Side-chain swaps in a nanobody against a Devosia DUF6894 protein

This site on the DUF6894 domain-containing protein from Devosia poses a mixed chemical problem. A partly hydrophobic helix lies beside strands and an acidic loop, so a binder must cover nonpolar surface while accommodating nearby charges. All structures and binding effects described here come from computation, not measurement.

Target sequence: MERYFFNHRDADGQLQIDIDGILLPSLNTALEEASFAARGAVHLADEPSSGCFEIEDSGRQLLARVPYQIRDAA

Starting nanobody: QVQLQESGGGLVQAGDSLRLSCAASGRTSSIYSMGWFRQAPGKEREFVAASGKDAFPRDSVKGRFTISRNNAKNTVYLQMNSLKPEDTAVYYCVASPGYFAKFFTPTIPGRYWGQGTQVTVSS

Predicted starting complex, target first:
């Protein structure tokens, strides 16, 4: 179990730091959580946008980025 | 500025249903999305479901839990069917000015949390 932090960077480049983090068994699980959050953004937002989750370890070292884009439905 | 009041928790048997309600009061015009988190004993708080443009349940409860919203009453509901002992937790209502993509960071300005309601499912 390791604590992973899920920072969020919006389309304007504004960074929101995850202060709390989440205790998870692996980076692979952290990637799954970030992908789930990206799907949430697509389903919950009512206008086009984009963003990126930045996953850090307990030492605040960047491990991965999970970008997403919300496009208009036809 | 926004107050959230949960209700509907209780003790039930496995297989039972329960409906949670959360009413928002105060400056509710700033609320975009409402939803639910839960925290089981010894576990981290986890996302359950949110209502914004669409309903978005976590995969583990999809098909059993249904979220709905009455915007006229500023109220969100969580219908929990086929309850299992692993659903035992304190359920927290959440209201946010943005979509729930930021639910991994609970210390966000403008996000409001309820006090929680206990749901206990015995086998």
């Amino acid at each position: 179990m390791e604590r992973y932090f899920f920072n969020h960077r919006d389309a304007d480049g504004q960074l929101q730091i995850d202060i709390d983090g989440i205790l998870l068994p692996s980076l692979n699980t952290a990637l799954e959580e970030a992908s789930f959050a990206a799907r949430g953004a697509v389903h919950l937002a009512d206008e086009p946008s984009s963003g990126c989750f930045e996953i850090e370890d307990s030492g605040r070292q960047l491990l991965a980025r999970v970008p997403y884009q919300i496009r208009d439905a036809a | 500025q926004v107050q959230l009041q949960e209700s509907g928790g209780g003790l039930v048997q496995a297989g039972d249903s329960l409906r949670l309600s959360c009413a928002a009061s105060g400056r509710t015009s700033s609320i975009y999305s409402m939803g639910w988190f839960r925290q089981a004993p010894g576990k981290e708080r986890e996302f359950v479901a949110a209502s914004g443009k669409d309903a978005f349940p976590r995969d583990s409860v999809k098909g059993r839990f249904t979220i709905s919203r009455n915007n006229a009453k500023n109220t969100v509901y969580l219908q929990m069917n086929s309850l299992k002992p692993e659903d035992t937790a304190v359920y927290y209502c959440v209201a946010s000015p943005g979509y729930f993509a930021k639910f991994f960071t609970p210390t966000i300005p403008g996000r409001y949390w309820g006090q929680g309601t206990q749901v206990t499912v015995s086998s």

Numbering runs sequentially along each chain and follows no antibody scheme. Swapped residues always belong to the binder, and the residues they contact to the target. Each variant is built on the working design, the best so far.

Predicted affinity after Tyr32→Trp/Gly52→Ala/Lys53→Arg stands far below that of the working design, here the starting nanobody. Originally, Tyr32 in CDR1 hydrogen-bonds to the backbone of target Leu44 and Asp46. In CDR2, Gly52 grazes Leu44 and Lys53 pairs with it backbone to backbone. The variant cannot be placed reliably, though added bulk may crowd this end of the target helix.

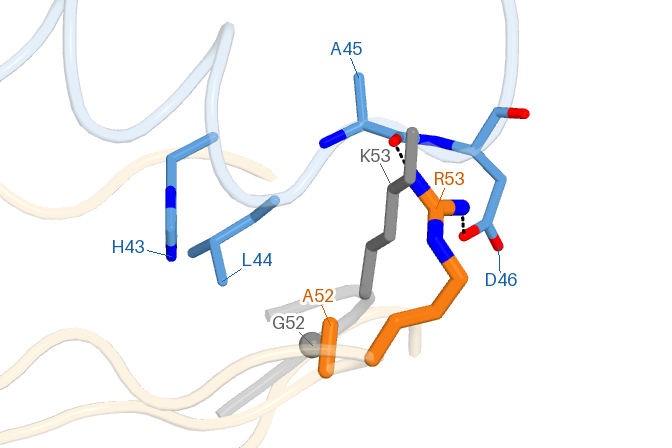
Lys53→Arg and Gly52→Ala beside target His43 to Asp46, with old side chains gray, new ones orange and target residues blue. The close-ups each come from a single predicted structure, whose polar contacts are dashed; the text goes by what most predictions agree on, which may be fewer bonds.

The modelled interface for Asp54→Lys/Phe56→Ile/Thr105→Gly is likely much worse than the working design's. In CDR2, Asp54 bonds to the backbone of target His43 and Phe56 covers Phe36, Arg39, Gly40, His43 and Leu44, while Thr105 in CDR3 meets Asp18. No dependable pose emerges. Losing the broad ring is a plausible cause, but the charge reversal and the glycine could also contribute.

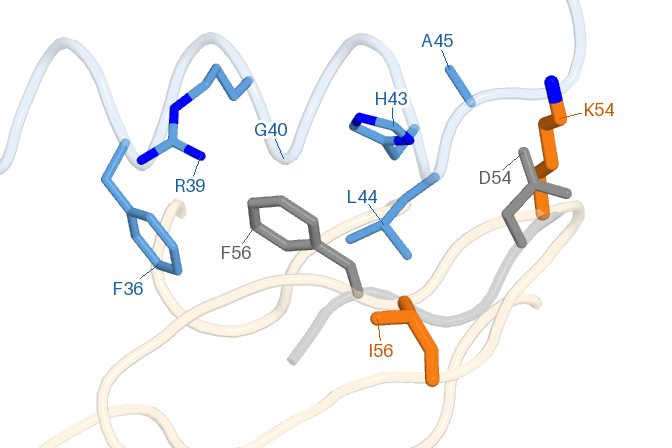
Phe56→Ile and Asp54→Lys laid onto the earlier pose, near target Phe36, Arg39, His43 and Leu44.

Judged against the working design, the Ser51→Tyr/Phe100→Leu/Phe104→Gly variant's predicted hold is looser. Ser51 in CDR2 only brushes target Leu44. In CDR3, Phe100 rests on Leu44 and Phe104 on Phe6, Ile22, Glu33 and Ala37. The new arrangement is uncertain, though glycine would presumably leave that largely nonpolar patch uncovered.

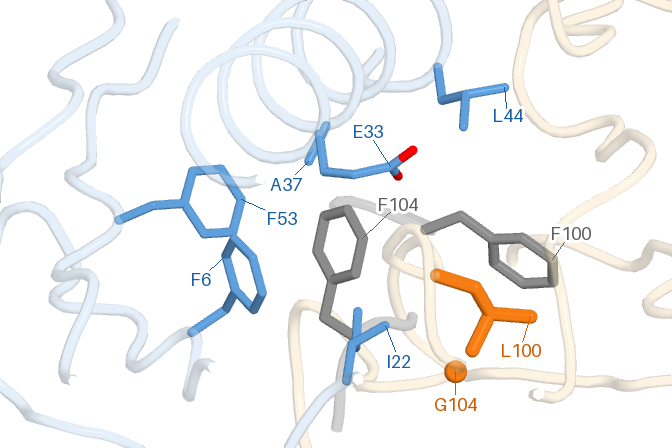
Phe104→Gly and Phe100→Leu laid onto the earlier pose, with target Phe6, Ile22, Ala37 and Leu44.

Lys53→Gln/Asp54→His/Tyr99→Phe is a large predicted regression from the working design. The swaps alter both CDR2 residues that pair with the target backbone and remove the hydroxyl linking Tyr99, in CDR3, to target Tyr68. With no trustworthy pose, their effects cannot be separated.

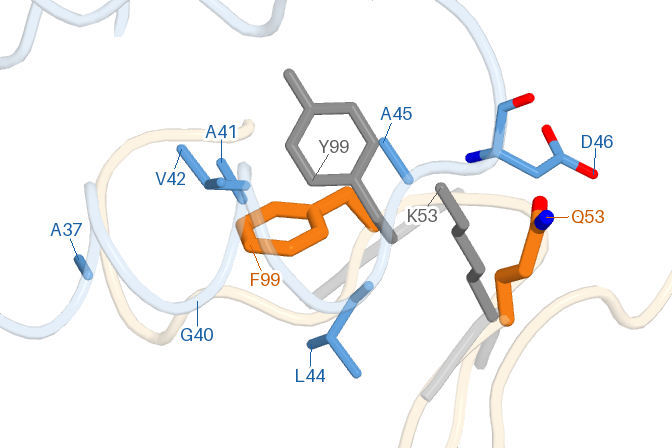
Tyr99→Phe and Lys53→Gln laid onto the earlier pose, along target Ala41, Leu44 and Ala45.

Computed affinity after Tyr32→Asn/Phe104→Leu/Ile108→Val stands above that of the working design, and all three swaps are carried forward. Leu104 keeps target Phe6, Glu33 and Ala37 and trades Ile22 for Phe36. Asn32 gives up the tyrosine's hydrogen bonds, and Val108 loses a faint contact with Gln16.

Elsewhere, binder Lys102 gains a hydrogen bond to Gln16 and Thr105 settles against Asp20 and Ile22, while Tyr99 leaves Ala41 and Tyr68. The smaller, still hydrophobic leucine may let CDR3 seat better, but no single swap can be credited.

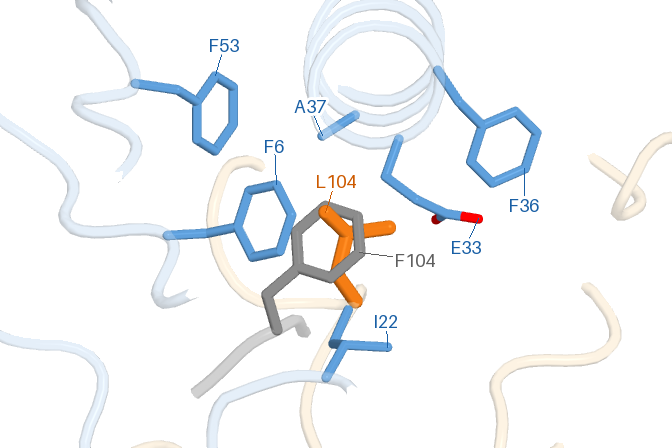
Phe104→Leu among target Phe6, Ile22, Glu33, Phe36 and Ala37.

For Lys53→Trp/Leu104→Ser/Thr107→Ser, the computed interface is likely far poorer than the working design's. Before the swaps, Lys53 lies against target Ala45, Leu104 covers its nonpolar patch, and Thr107 in CDR3 touches Ile19 and hydrogen-bonds to Asp20. The variant's position is unresolved. Both serines shed nonpolar surface, and tryptophan adds considerable bulk.

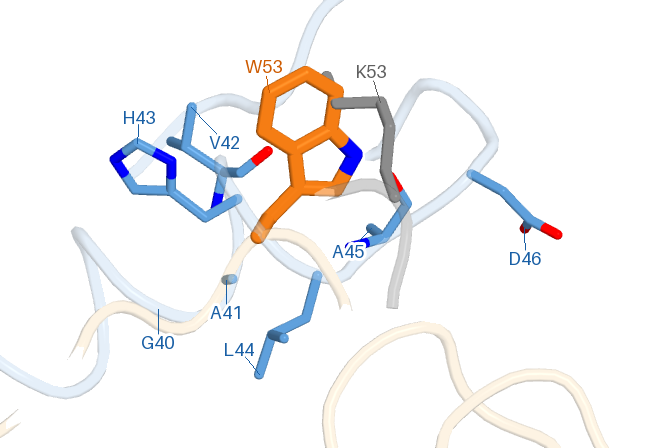
Lys53→Trp laid onto the earlier pose, beside target Gly40 to Asp46.

Compared with the working design, the Pro106→Arg variant is expected to grip less firmly. Like the CDR3 proline it replaces, arginine lies against target Asp20, but it brings a positive charge close to Arg3, and binder Thr105 loses contact with Asp20. Repulsion may contribute, as may losing proline's restraint on the loop.

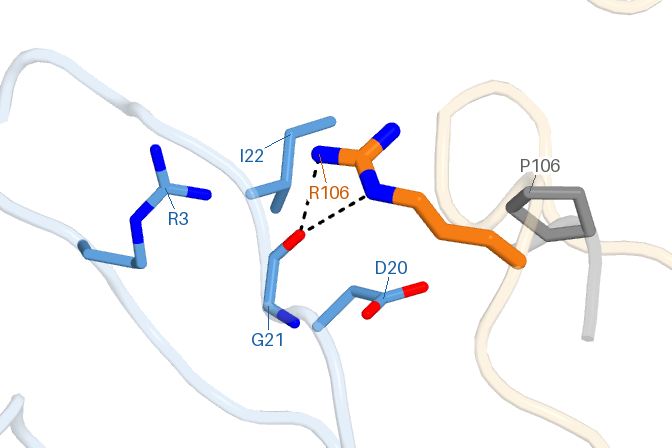
Pro106→Arg near target Arg3, Asp20 and Ile22.

Lys53→Trp alone marks a steep predicted decline from the working design. Lysine pairs with the backbone of target Leu44 and touches Ala45, whereas the tryptophan variant finds no credible placement. The rigid indole probably fits poorly at the helix end, and this swap could by itself account for the earlier loss with the two serines.

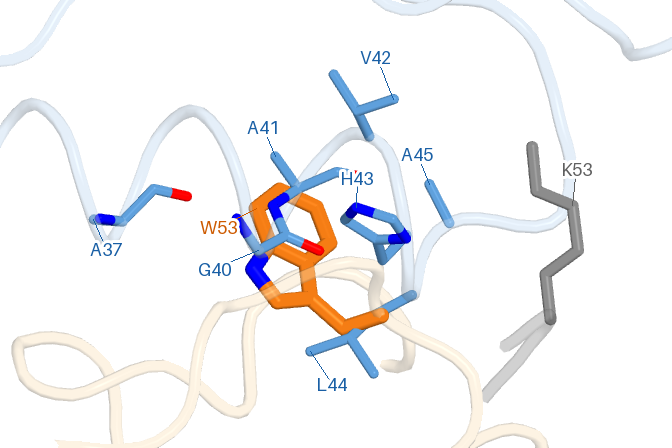
Lys53→Trp laid onto the earlier pose, next to target His43, Leu44 and Ala45.

Expected affinity after Ala50→His/Ala101→Pro/Leu104→Pro falls well below the working design's. Ala50 in CDR2 sits against target Leu44, Ala101 in CDR3 skims target Phe53, and Leu104 contacts Phe6, Phe36 and Ala37. The resulting complex is ill defined. Histidine may be too large for its spot, and two more prolines could distort CDR3.

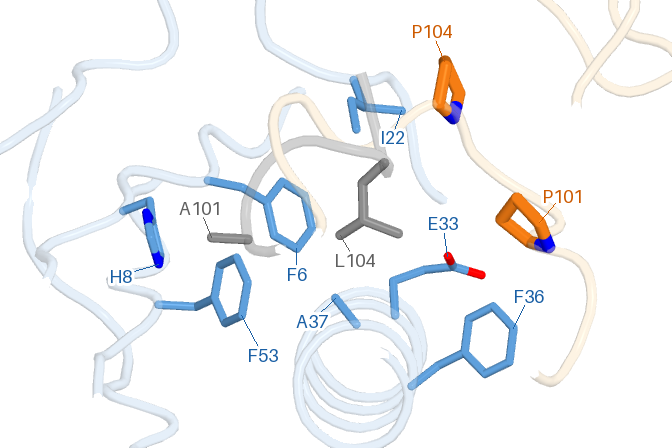
Leu104→Pro and Ala101→Pro with target Phe6, Phe36, Ala37 and Phe53.

The predicted interface for Lys53→Trp/Pro106→Arg/Thr107→Ser is likely much weaker than the working design's. These positions normally meet target Leu44, Ala45, Ile19 and Asp20, but here no convincing pose forms. The first two swaps are each unfavorable alone, so the result says little about serine.

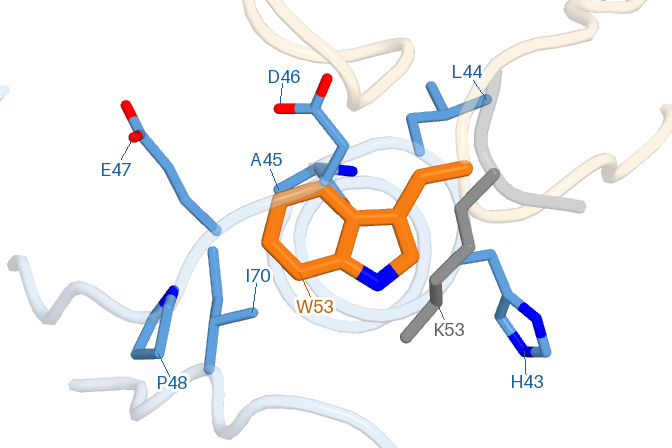
Lys53→Trp laid onto the earlier pose, near target Leu44, Ala45 and Asp46.

Relative to the working design, the Tyr99→Gly variant has a looser modelled hold. Tyr99 by now only grazes target Leu44, and glycine makes no lasting contact. Binder Phe100 gains Leu44 and Thr107 bonds to Asp18, but Lys102, Phe103 and Thr105 lose packing against Gln16, Leu44 and Asp20, respectively. The tyrosine may therefore help shape CDR3.

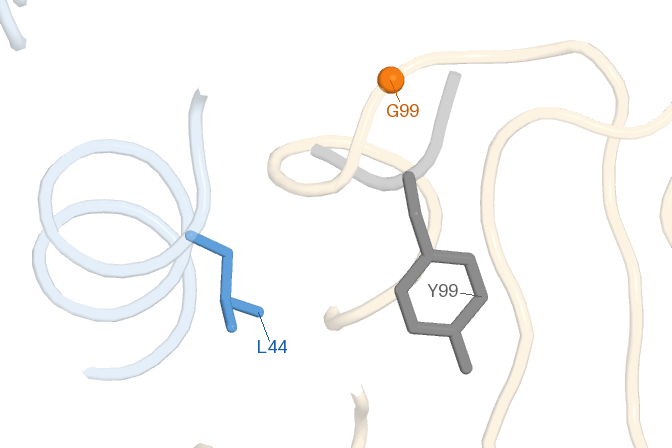
Tyr99→Gly beside target Leu44.

Lys53→Arg/Pro106→Gln/Pro109→Tyr is computed to be a major step down from the working design. Arg53 preserves the backbone bond to target Leu44, but Gln106 scarcely reaches Asp20 and Tyr109 loses the proline's light touch on Gln16. Binder Lys102 also lets go of Gln16, and Thr105 of Ile22. With the losses concentrated in CDR3, removing its prolines is a plausible cause.

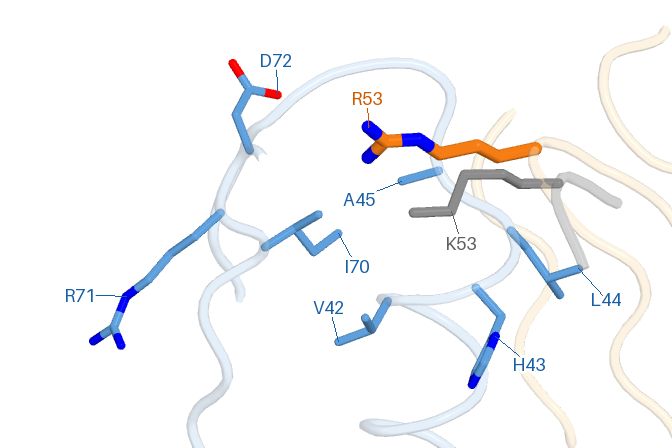
Lys53→Arg near target His43, Leu44 and Ala45.

Predicted affinity after Phe100→Tyr stands far above that of the working design, and the swap is carried forward. Phe100 has been resting on target His8 and Tyr68, whereas tyrosine, with its added hydroxyl, only brushes Gln16. Binder Asp59 gains contact with Phe36, and Lys102 loses its hydrogen bond to Gln16. These contacts do not explain so large a gain.

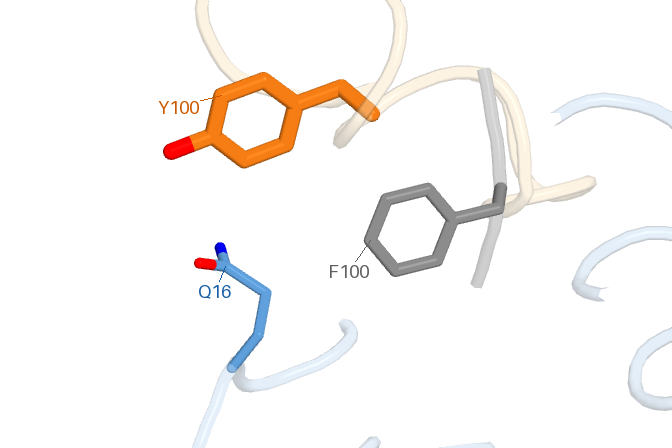
Phe100→Tyr near target Gln16, with the old binder laid onto the new pose.

The modelled interface for Phe103→Met/Pro106→Arg/Thr107→Ser is likely far inferior to the working design's. Position 103 in CDR3 moves from target His8 and Gln16 to Phe36, Ala37 and Gly40. Arg106 forms a salt bridge with Asp20, but Ser107 abandons Ile19 and Asp20 for a backbone hydrogen bond to Gln16. Binder Asp59 and Leu104 both lose Phe36. The loop appears to shift at a cost that the salt bridge and other new contacts do not repay.

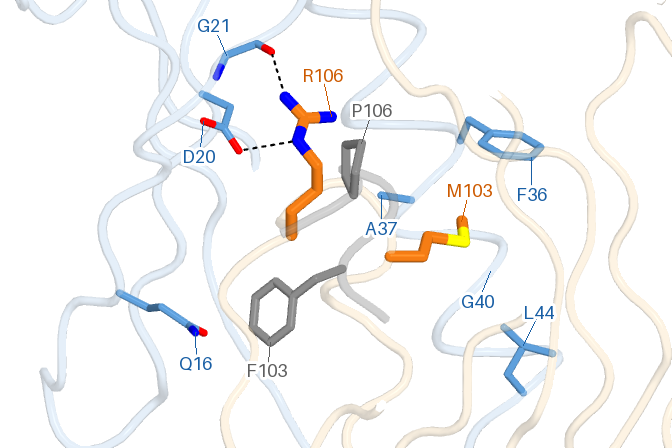
Phe103→Met and Pro106→Arg with target Gln16, Asp20, Phe36 and Ala37.

Set against the working design, the Phe103→Met variant is predicted to hold more loosely. Methionine touches target Asp18 instead of His8 and Gln16. A flat ring probably suits those two planar side chains better than a flexible thioether does.

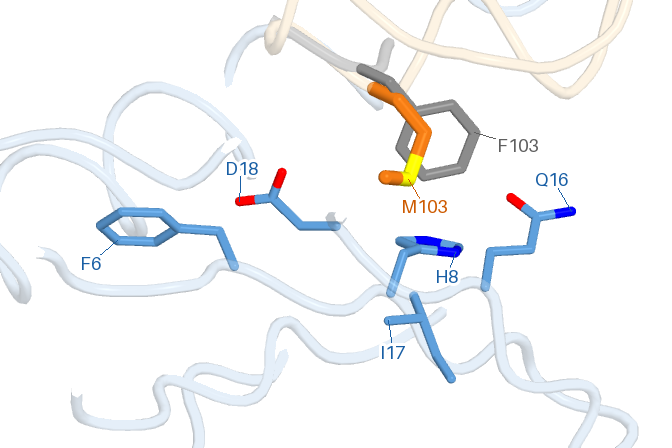
Phe103→Met near target His8, Gln16 and Asp18.

Thr107→Ser is a large predicted setback relative to the working design. Serine keeps both the backbone and side-chain hydrogen bonds to target Asp20 but no longer touches Ile19. Threonine's methyl group apparently matters, perhaps by covering Ile19 and steadying the loop.

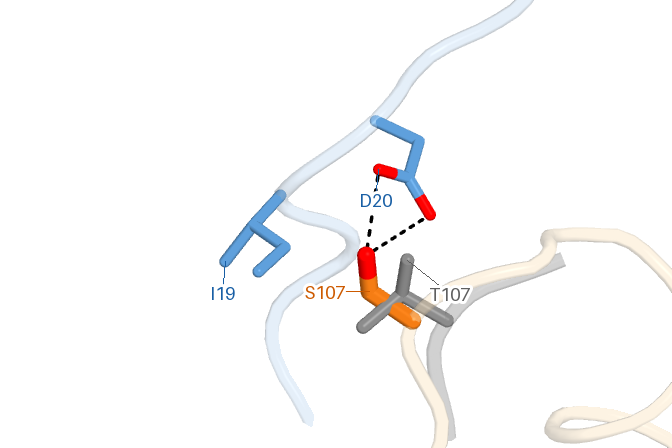
Thr107→Ser beside target Ile19 and Asp20.

The best design overall carries Tyr32→Asn/Phe100→Tyr/Phe104→Leu/Ile108→Val. It is predicted to bind far better than the starting nanobody, with moderate confidence in the modelled interface.

Final nanobody: QVQLQESGGGLVQAGDSLRLSCAASGRTSSINSMGWFRQAPGKEREFVAASGKDAFPRDSVKGRFTISRNNAKNTVYLQMNSLKPEDTAVYYCVASPGYYAKFLTPTVPGRYWGQGTQVTVSS

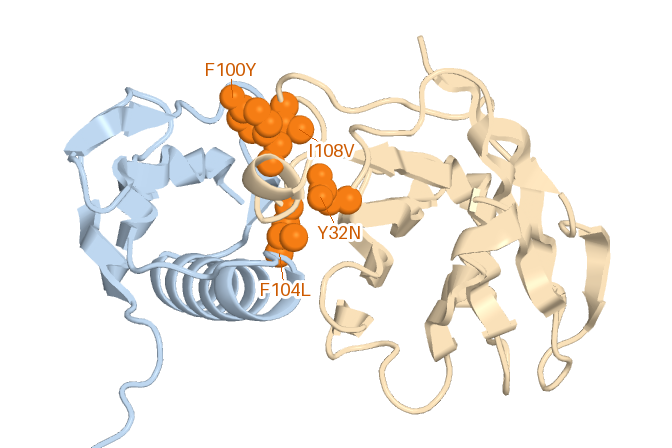
The final complex, with the target pale blue, the binder pale orange and side chains that differ from the start as orange spheres.

On the target helix, the predictions favor nonpolar cover from binder Phe47, Ala50, Phe56 and Leu104, with Lys53 and Asp54 pairing with the backbone of target Leu44 and His43. Complementary charges complete the site: binder Glu44, Arg58 and Asp59 meet target Arg3, Glu33 and Arg39, respectively. Of these binder positions, only 53 is tested alone, so the others rest mainly on modelled contacts.

In CDR3, the predictions favor tyrosine at 100, an aromatic ring at 103 against target His8 and Gln16, proline at 106, and threonine at 107, which serves Ile19 with its methyl and Asp20 with its hydroxyl. They disfavor tryptophan at 53, glycine at 99, methionine at 103, arginine at 106 and serine at 107, even where a swap keeps the old hydrogen bonds.